Designing a minibinder against a bacterial response regulator

The chemical problem at this site is how to cover exposed hydrocarbon without stranding the polar groups around it. The target, a response regulator from a Betaproteobacteria bacterium, presents leucine, isoleucine and alanine on a helix, with lysines, aspartates and open backbone close by. A binder has to pay for any water it strips from those groups.

The target sequence, possibly one domain of the protein: MTDKRPSLLIVEDDAALRKQMRWLFSAHDCFEADRRETAMAQLRRHEPSVVTVDLGLPPHPNEPTEGLLLIEEILTVAPHTKVVVLSGQGDKTNALKAIALGADDFHEKPIDPDALAHRYRLSNRAMTACA

The starting binder, a helical chain of 65 residues: ESLLDFIAGFYSGERKKLALKLIERVEKSSFSDEEKEFIKNYLLDPEARVKNRKEMKKYVEIINQ

The two are predicted to dock like this:
């Protein structure tokens, strides 16, 4: 029997935001990455159920290029993994790009953790503790 | 959990709204009817995304202009 419980990979280069995300999902198995290459290593190692991708990843954190590439790579390697893109307000062009690539959803920050957990079958009583 | 639940966007309207906007762009495009159907199915059906990702890549830049 595989131990395939709901789990989350958080891909975000800002350590404060990564810590906030980890707190939001503290009741789950959470893994972290701060760039595309590290995210792919974590994906292969842990086979997470859901990956959240912030588009602004190094080496160009002010551009969506690395995040969009990561979406493509995740879905090539693990086509059934749920990919949720998290981004700043007003990022509708990148939202359309992410959906066209095959991402499962796009959320503007701030995050509604109850909606995210329910949509991707994450059980998370701790998500309501952060605001 | 089913494809119908995912398409309906029952916990977030953003996926549905974004997919419909892309479908609108596709309908106005110069793609052939066969290409339009392929792209719409890819956007709406998770299994189509699994099966057809390589072929879809050639359309992604065009529909996101």
């Amino acid at each position: 029997m595989t131990d395939k419980r709901p789990s989350l990979l958080i891909v975000e280069d800002d350590a404060a935001l990564r810590k906030q995300m980890r707190w939001l999902f503290s009741a789950h198995d959470c893994f972290e990455a701060d760039r595309r290459e590290t995210a792919m290593a974590q994906l292969r190692r842990h086979e997470p159920s859901v990956v959240t991708v912030d588009l602004g990843l190094p080496p160009h954190p002010n551009e969506p290029t690395e995040g969009l590439l990561l979406i493509e790579e995740i879905l090539t390697v693990a086509p059934h993994t749920k990919v949720v893109v998290l981004s700043g307000q007003g990022d509708k062009t990148n939202a359309l790009k992410a959906i066209a690539l095959g991402a499962d959803d796009f959320h503007e920050k701030p995050i509604d953790p109850d909606a995210l957990a329910h949509r991707y079958r994450l059980s998370n009583r701790a998500m309501t503790a952060c605001a | 959990e089913s494809l119908l639940d995912f398409i309906a966007g029952f916990y977030s309207g953003e996926r549905k709204k974004l997919a419909l906007k892309l479908i609108e762009r596709v309908e106005k495009s110069s793609f052939s009817d066969e290409e339009k159907e392929f792209i719409k199915n890819y956007l709406l059906d998770p299994e189509a995304r699994v099966k057809n990702r390589k072929e879809m890549k050639k359309y992604v830049e065009i529909i996101n202009q």

All structures and binding outcomes here are computed, and none comes from an assay.

At the start, Leu18 and Leu22 on the binder's second helix lie against target Leu96 and Ile99, while its fourth helix runs from target Pro79 to Lys97. Each step mutates the best design so far, called the reference.

Step 1 is D33E/Y42F, both in the binder's third helix. Asp33 has no lasting contact with the target, and Tyr42 hydrogen-bonds to the backbone of target Leu101. The variant's predicted grip is about as tight as before, so the reference stands. Phe42 rests against target Gly102, and binder Phe10 picks up target His107. Either the hydroxyl is worth little, or the new packing offsets its loss.

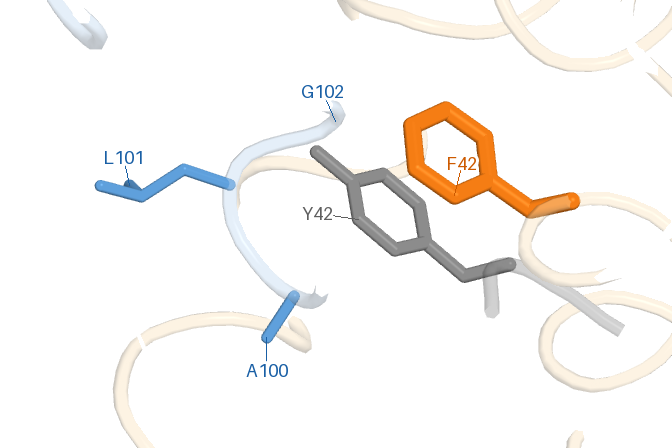
Y42F beside target Ala100, Leu101 and Gly102, with the old side chain gray, the new one orange and target residues blue. These views use one predicted model apiece and draw its polar contacts as dashes; a bond that most other predictions lack is treated as absent in the text.

Step 2 is R15Q/E47V. Binder Arg15, in the second helix, lies across target Ile99, Asp104 and Asp105 and hydrogen-bonds to the Ala103 backbone; Glu47, in the fourth, has no steady partner. For this pair, predicted binding is far lower, and no reliable pose emerges. Shortening residue 15 plausibly uncovers that patch, though Val47 may share the blame.

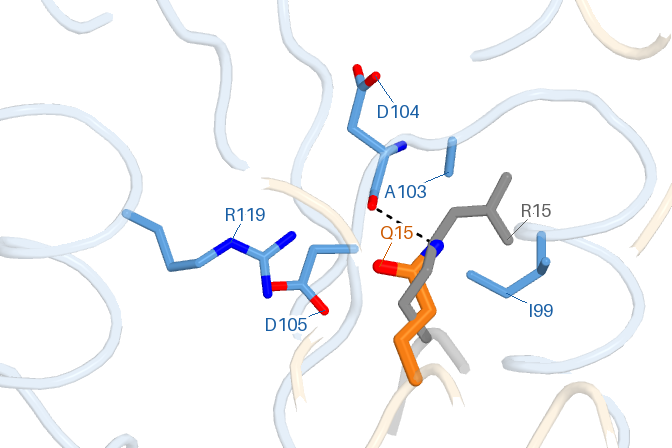
R15Q with target Ile99, Ala103, Asp104 and Asp105.

Step 3, Y11P, replaces a binder loop tyrosine that only grazes target Arg119. In the calculation it appears to boost binding, and it becomes the reference. Pro11 makes no steady contact itself, but the binder resettles: its Leu3 meets target Met127, its Glu14 meets target Phe106, and its Arg53 bonds to the target's Pro79 backbone. Proline restricts the main chain, so it may favor a loop shape that seats other residues better.

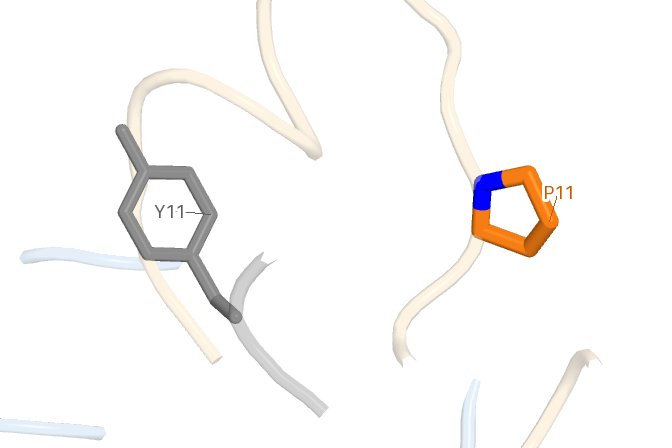
Y11P, with the old binder laid onto the new pose and no target residue near enough to draw.

Step 4 is F6R/R15L. Phe6, in the binder's first helix, brushes target Arg119, while Arg15 covers its patch and bonds to the backbones of target Ala103 and Asp104. Together the mutations give a severely compromised predicted affinity, with no dependable pose. Leucine cannot make those side-chain hydrogen bonds, and Arg6 could repel target Arg119; the effects cannot be separated.

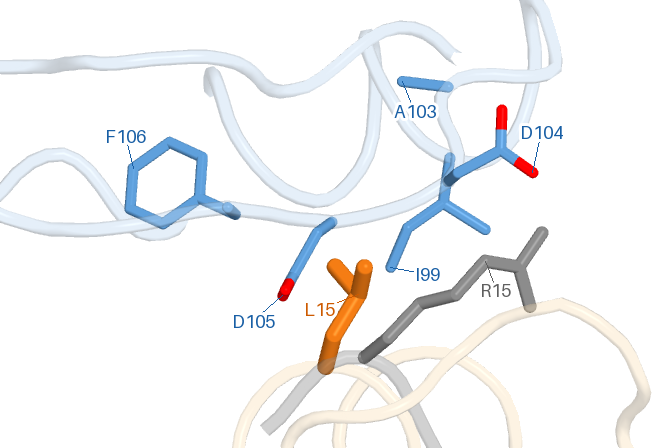
R15L with target Ile99, Asp104, Asp105 and Phe106.

Step 5, V50I/N64D, alters the fourth helix, where binder Val50 sits on target Pro79 and His80 and binder Asn64 on target Lys97. The modelled grip is much looser, and the binder cannot be placed with confidence. Isoleucine may crowd the target loop, or aspartate may be costly to desolvate despite the neighboring lysine.

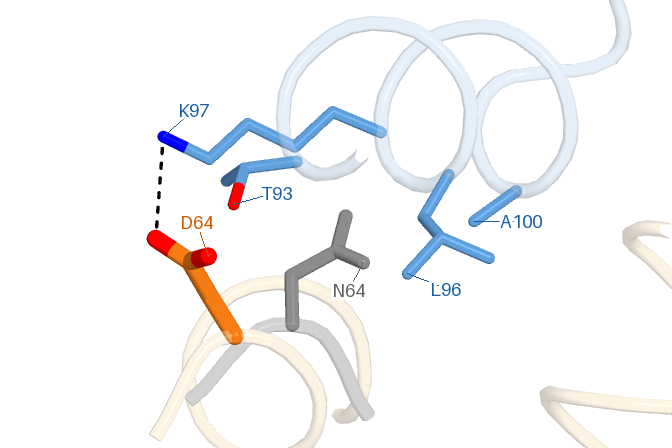
N64D with target Thr93, Leu96, Lys97 and Ala100.

Step 6 is R53E. Binder Arg53, also in the fourth helix, leans on target Leu75 and Pro79 and hydrogen-bonds to both backbones. For R53E, computed binding is far lower, with no trustworthy pose. Arginine donates hydrogen bonds to carbonyl oxygens, whereas glutamate would face them with oxygens of its own, which probably explains the loss.

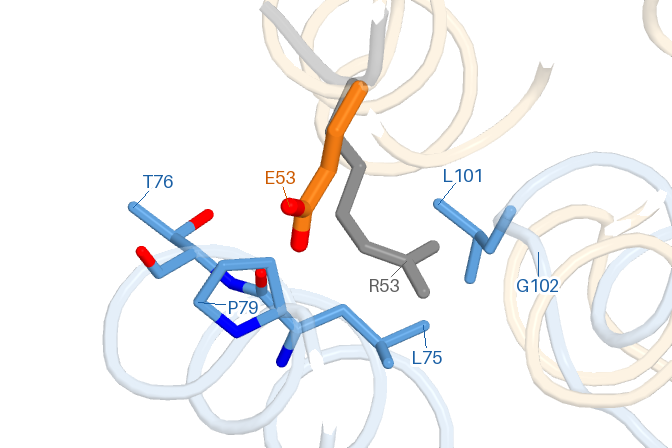
R53E laid onto the earlier pose, near target Leu75, Thr76 and Pro79.

Step 7 is S12T/A19I. In the binder, loop residue Ser12 hydrogen-bonds to target Asp105, and second-helix Ala19 just reaches target Ile99. The pair appears to compromise predicted binding badly, leaving the pose uncertain. Both mutations add branched bulk, and one or both positions may lack room for it.

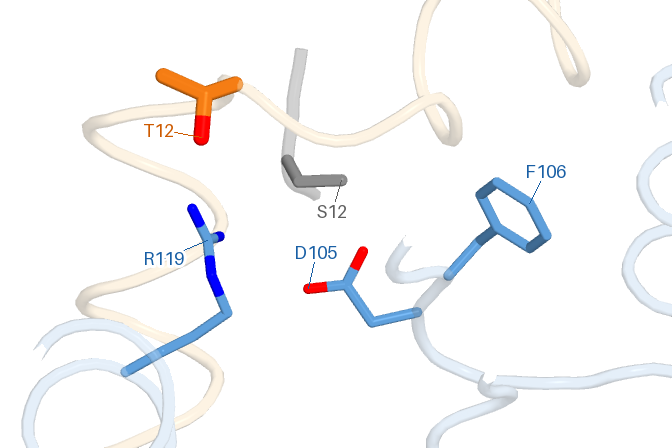
S12T laid onto the earlier pose, near target Asp105, Phe106 and Arg119.

Step 8 is K57R/N64T, in the fourth helix. Binder Lys57 forms a salt bridge with target Glu72, and Asn64 touches target Lys97. The mutations give an improved predicted affinity, and both join Pro11 in the reference. Arg57 keeps the bridge and adds packing against Glu72, while Thr64 reaches target Leu96 as well as Lys97. As the pose shifts, binder Glu61 pairs with target Lys97, though binder Leu3 leaves target Met127 and Arg15 loses its bonds to the target backbone. A better seated fourth helix is the likely gain, but neither mutation can claim it alone.

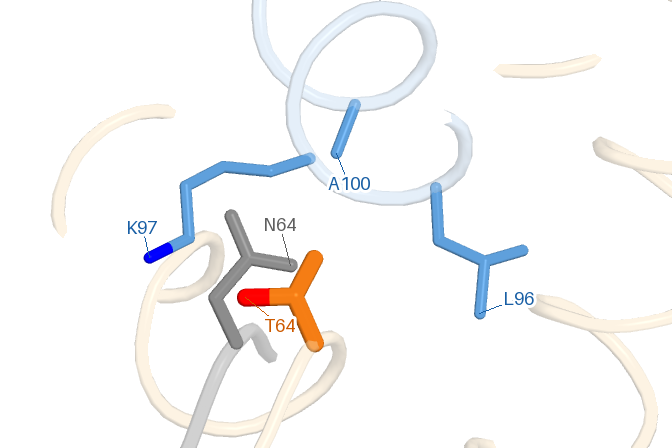
N64T with target Leu96, Lys97 and Ala100.

Step 9 is R15H/L18H. Binder Arg15 still covers target Ile99, Asp104 and Asp105, and Leu18 nestles among target Ala95, Leu96, Ile99 and Phe106. The variant's predicted grip is far looser. In the shifted pose His15 keeps the same neighbors and bonds through its backbone to Asp105, but His18 loses Ile99 and Phe106, and binder Thr64 slips off Leu96. A polar ring in the hydrophobic patch is the likelier cause, although His15 is not cleared.

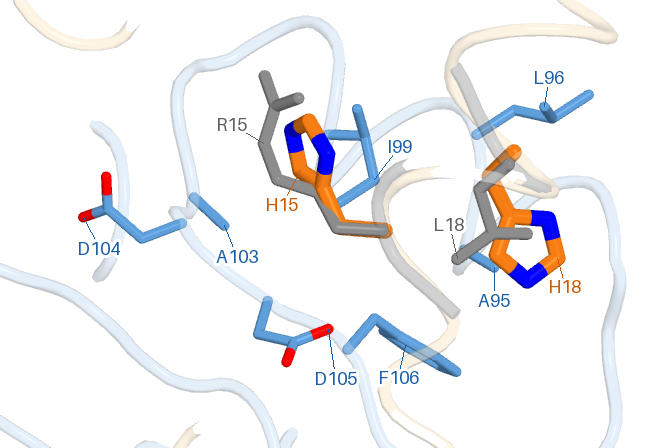
R15H/L18H with target Ala95, Leu96, Ile99, Asp105 and Phe106.

Step 10 is L22N/L43K. Binder Leu22 covers target Leu96, Ile99 and Ala100, and third-helix Leu43 skims the latter two. Here predicted binding is much lower, and no convincing pose is found. An amide and a charge are presumably poor substitutes for hydrocarbon on so nonpolar a surface, and they could also loosen the binder's own fold.

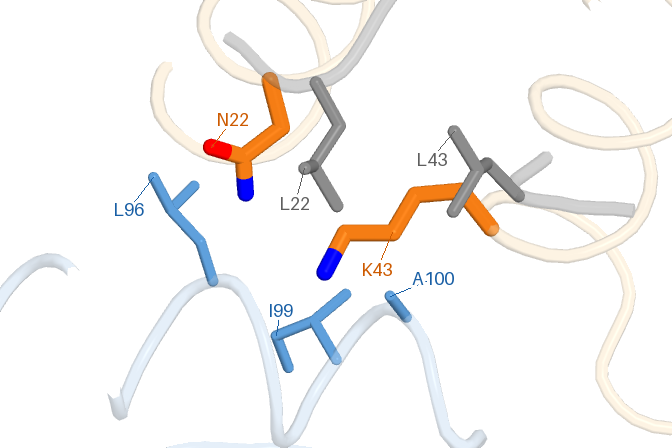
L22N/L43K laid onto the earlier pose, near target Leu96, Ile99 and Ala100.

Step 11 tries R53E on the current reference, where binder Arg53 contacts target Leu75 and Thr76 and hydrogen-bonds to the threonine. Again it appears to compromise modelled binding severely, leaving no reliable pose. The same result from two backgrounds suggests that this corner wants a long hydrogen-bond donor, or at least no acid.

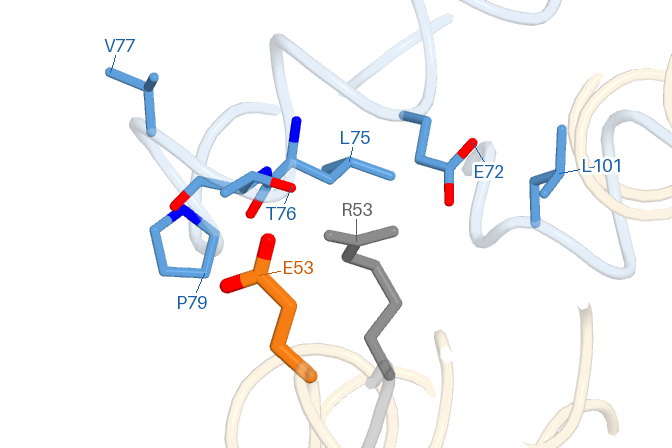
R53E laid onto the earlier pose, near target Glu72, Leu75, Thr76 and Pro79.

Step 12 is F6T/V60I. Binder Phe6 now touches target Ser123, and fourth-helix Val60 sits on target Ala100 and Leu101. The pair gives a reduced predicted affinity. Thr6 has no steady contact, Ile60 keeps valine's partners, and the bridge from binder Glu61 to target Lys97 disappears. Binder Leu4, Ile7 and Arg15 gain contacts with target Val84, His28 and Ala103 respectively, but these apparently do not cover the losses.

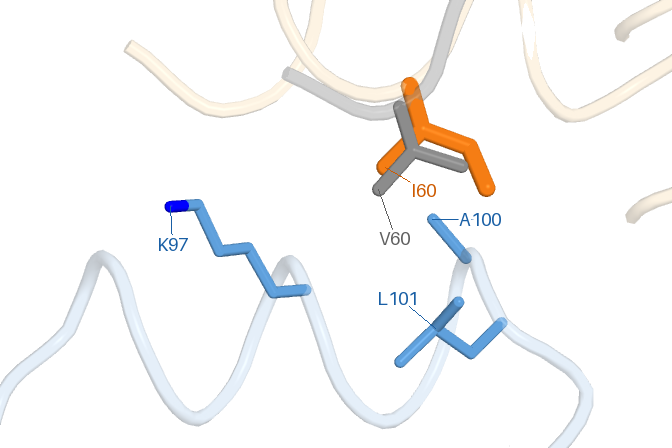
V60I with target Lys97, Ala100 and Leu101.

Step 13 is L4Q/Q65E. Leu4, in the binder's first helix, touches the target's Pro6, His28 and Val50, while terminal Gln65 has no regular partner. The expected grip is neither tighter nor looser, and the reference is unchanged. Neither new residue holds a target contact, so the leucine's packing seems dispensable.

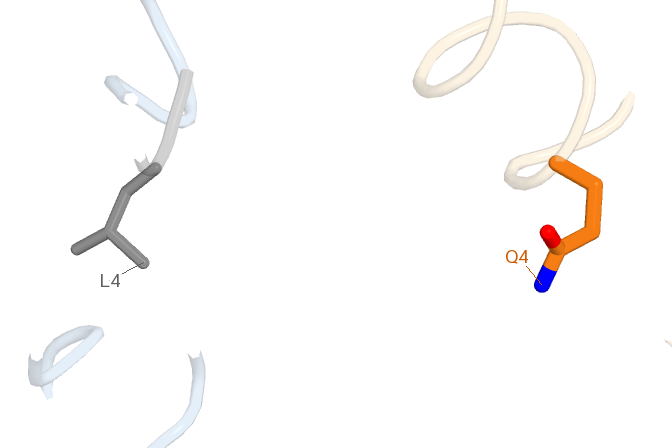
L4Q, with the old binder laid onto the new pose and no target residue within drawing range.

Step 14 is R15Y/K21E, in the second helix. Binder Arg15 lies on target Ile99, Asp104 and Asp105, and Lys21 on target Leu96. For this pair, predicted binding is higher, and both enter the reference. Tyr15 covers the same patch and bonds through its backbone to Asp105; Glu21 keeps Leu96 and forms a salt bridge with target Lys92. With the pose shifting, binder Tyr42 trades the backbone of target Leu101 for that of Gly102, and binder Leu22 leaves target Ala100. The broad ring, the charge reversal or both could be responsible.

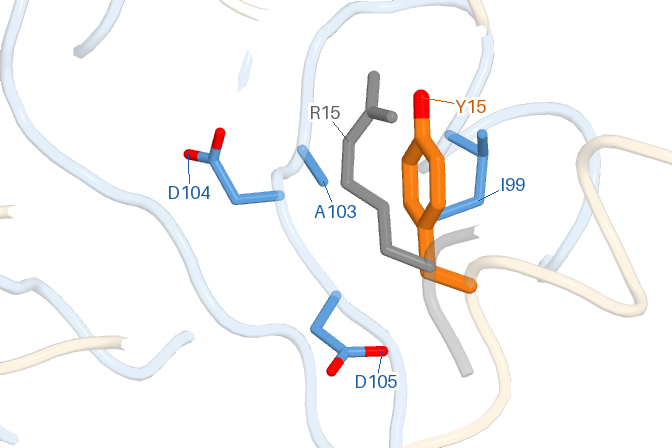
R15Y with target Ile99, Ala103, Asp104 and Asp105.

Step 15 is I7Y/K54L. Binder Ile7, in the first helix, lightly meets the target's Val50 and Val84; Lys54, in the fourth, has no stable contact. The pair appears to weaken predicted binding. Neither replacement engages the target, and the pose moves: binder Phe10 bonds to target Arg119 and binder Ser12 to target Asp105, while Tyr15 loses its bond to that aspartate. These exchanges do not clearly explain the decline.

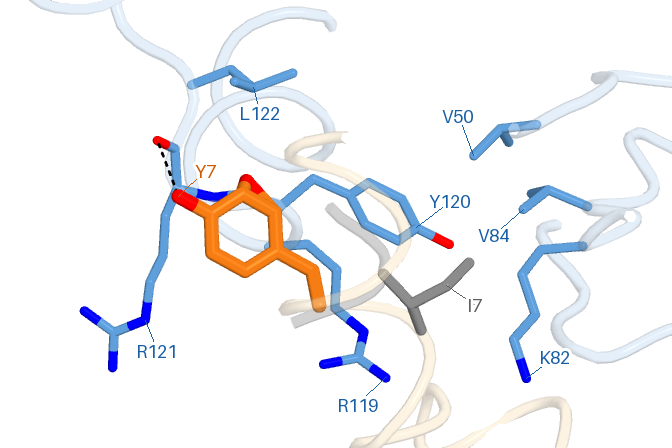
I7Y with target Val50, Lys82, Val84 and Arg119.

Step 16, V50E, changes the binder valine resting on target Pro79 and His80. Introduced alone, it gives a compromised predicted affinity. Glu50 keeps both partners and even hydrogen-bonds to His80, but the binder shifts, and its Tyr15 loses the bond to target Asp105 while its Ser12, Tyr42 and Arg49 gain contacts. Since the Ile50 variant also fared poorly, albeit with a second mutation, this spot may prefer something as compact as valine.

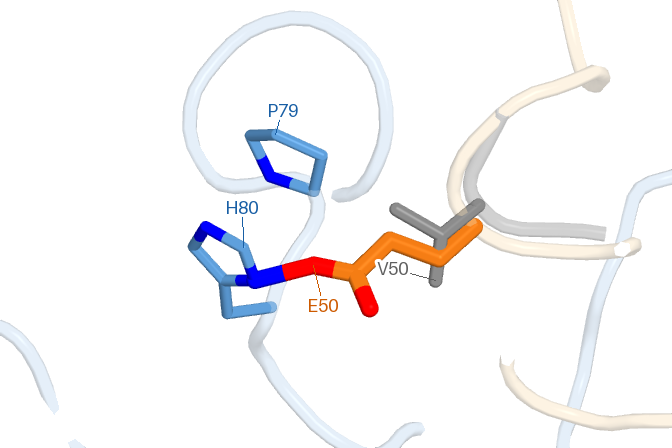
V50E with target Pro79 and His80.

Step 17 is E21I. Binder Glu21 lies against target Leu96 and pairs with target Lys92. The variant's computed grip is essentially unchanged, so Glu21 stays. Ile21 retains only Leu96 in a shifted pose, suggesting that nonpolar packing can stand in for the salt bridge. That points toward Tyr15 in step 14, although simply removing Lys21 from beside a target lysine may have helped too.

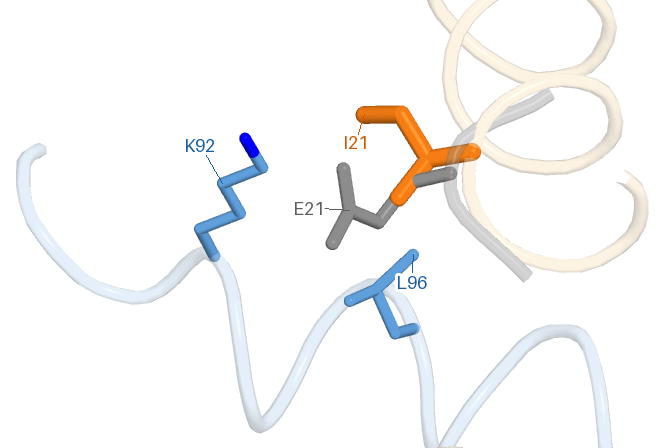
E21I with target Lys92 and Leu96.

Step 18 is Y15M. Binder Tyr15 spans target Ile99, Asp104 and Asp105, with its backbone bonded to the last. In the model, the mutation appears to compromise binding greatly. Met15 touches the same residues, but the pose shifts and the backbone bond goes, while binder Tyr42 regains target Leu101. A flat, polar-tipped group, as in tyrosine or arginine, may brace this region in a way flexible methionine cannot.

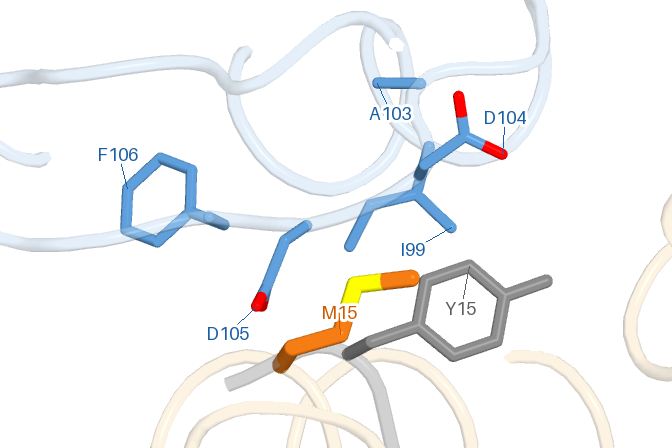
Y15M with target Ile99, Asp104, Asp105 and Phe106.

The best design is the one from step 14, carrying Y11P/R15Y/K21E/K57R/N64T. It is predicted to bind far better than the start, and its interface is modelled with confidence.

Its sequence: ESLLDFIAGFPSGEYKKLALELIERVEKSSFSDEEKEFIKNYLLDPEARVKNRKEMRKYVEIITQ

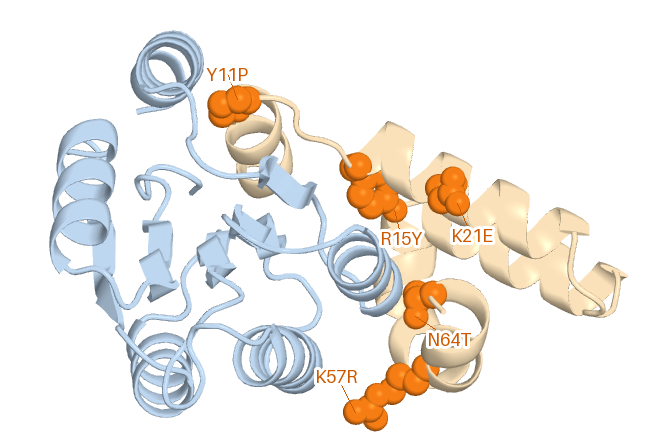
The final complex, with the target pale blue, the binder pale orange and side chains that differ from the start as orange spheres.

The predictions favor a nonpolar center, with binder Leu18 and Leu22 over target Leu96 and Ile99, and binder Val60 on target Ala100 and Leu101. Beside it, binder position 15 does best with tyrosine, and arginine is workable. Proline suits position 11, in a loop that sets binder Phe10 against target Phe25 and Val84 and offers backbone hydrogen bonds to target Asp105 and Phe106. Along the binder's fourth helix, the preferred arrangement puts Val50 on target Pro79 and His80, Arg53 at the target's Leu75 backbone, and the jointly introduced Arg57 and Thr64 at target Glu72 and Leu96 respectively.

Binder positions 4, 21 and 42 look more forgiving. The predictions argue against glutamate at 50 or 53 and methionine at 15 and, less directly because the mutations came in pairs, against polar residues at 18 or 22 and added bulk at 12 or 19. Above all, they favor keeping the hydrophobic patch covered and its polar rim partnered.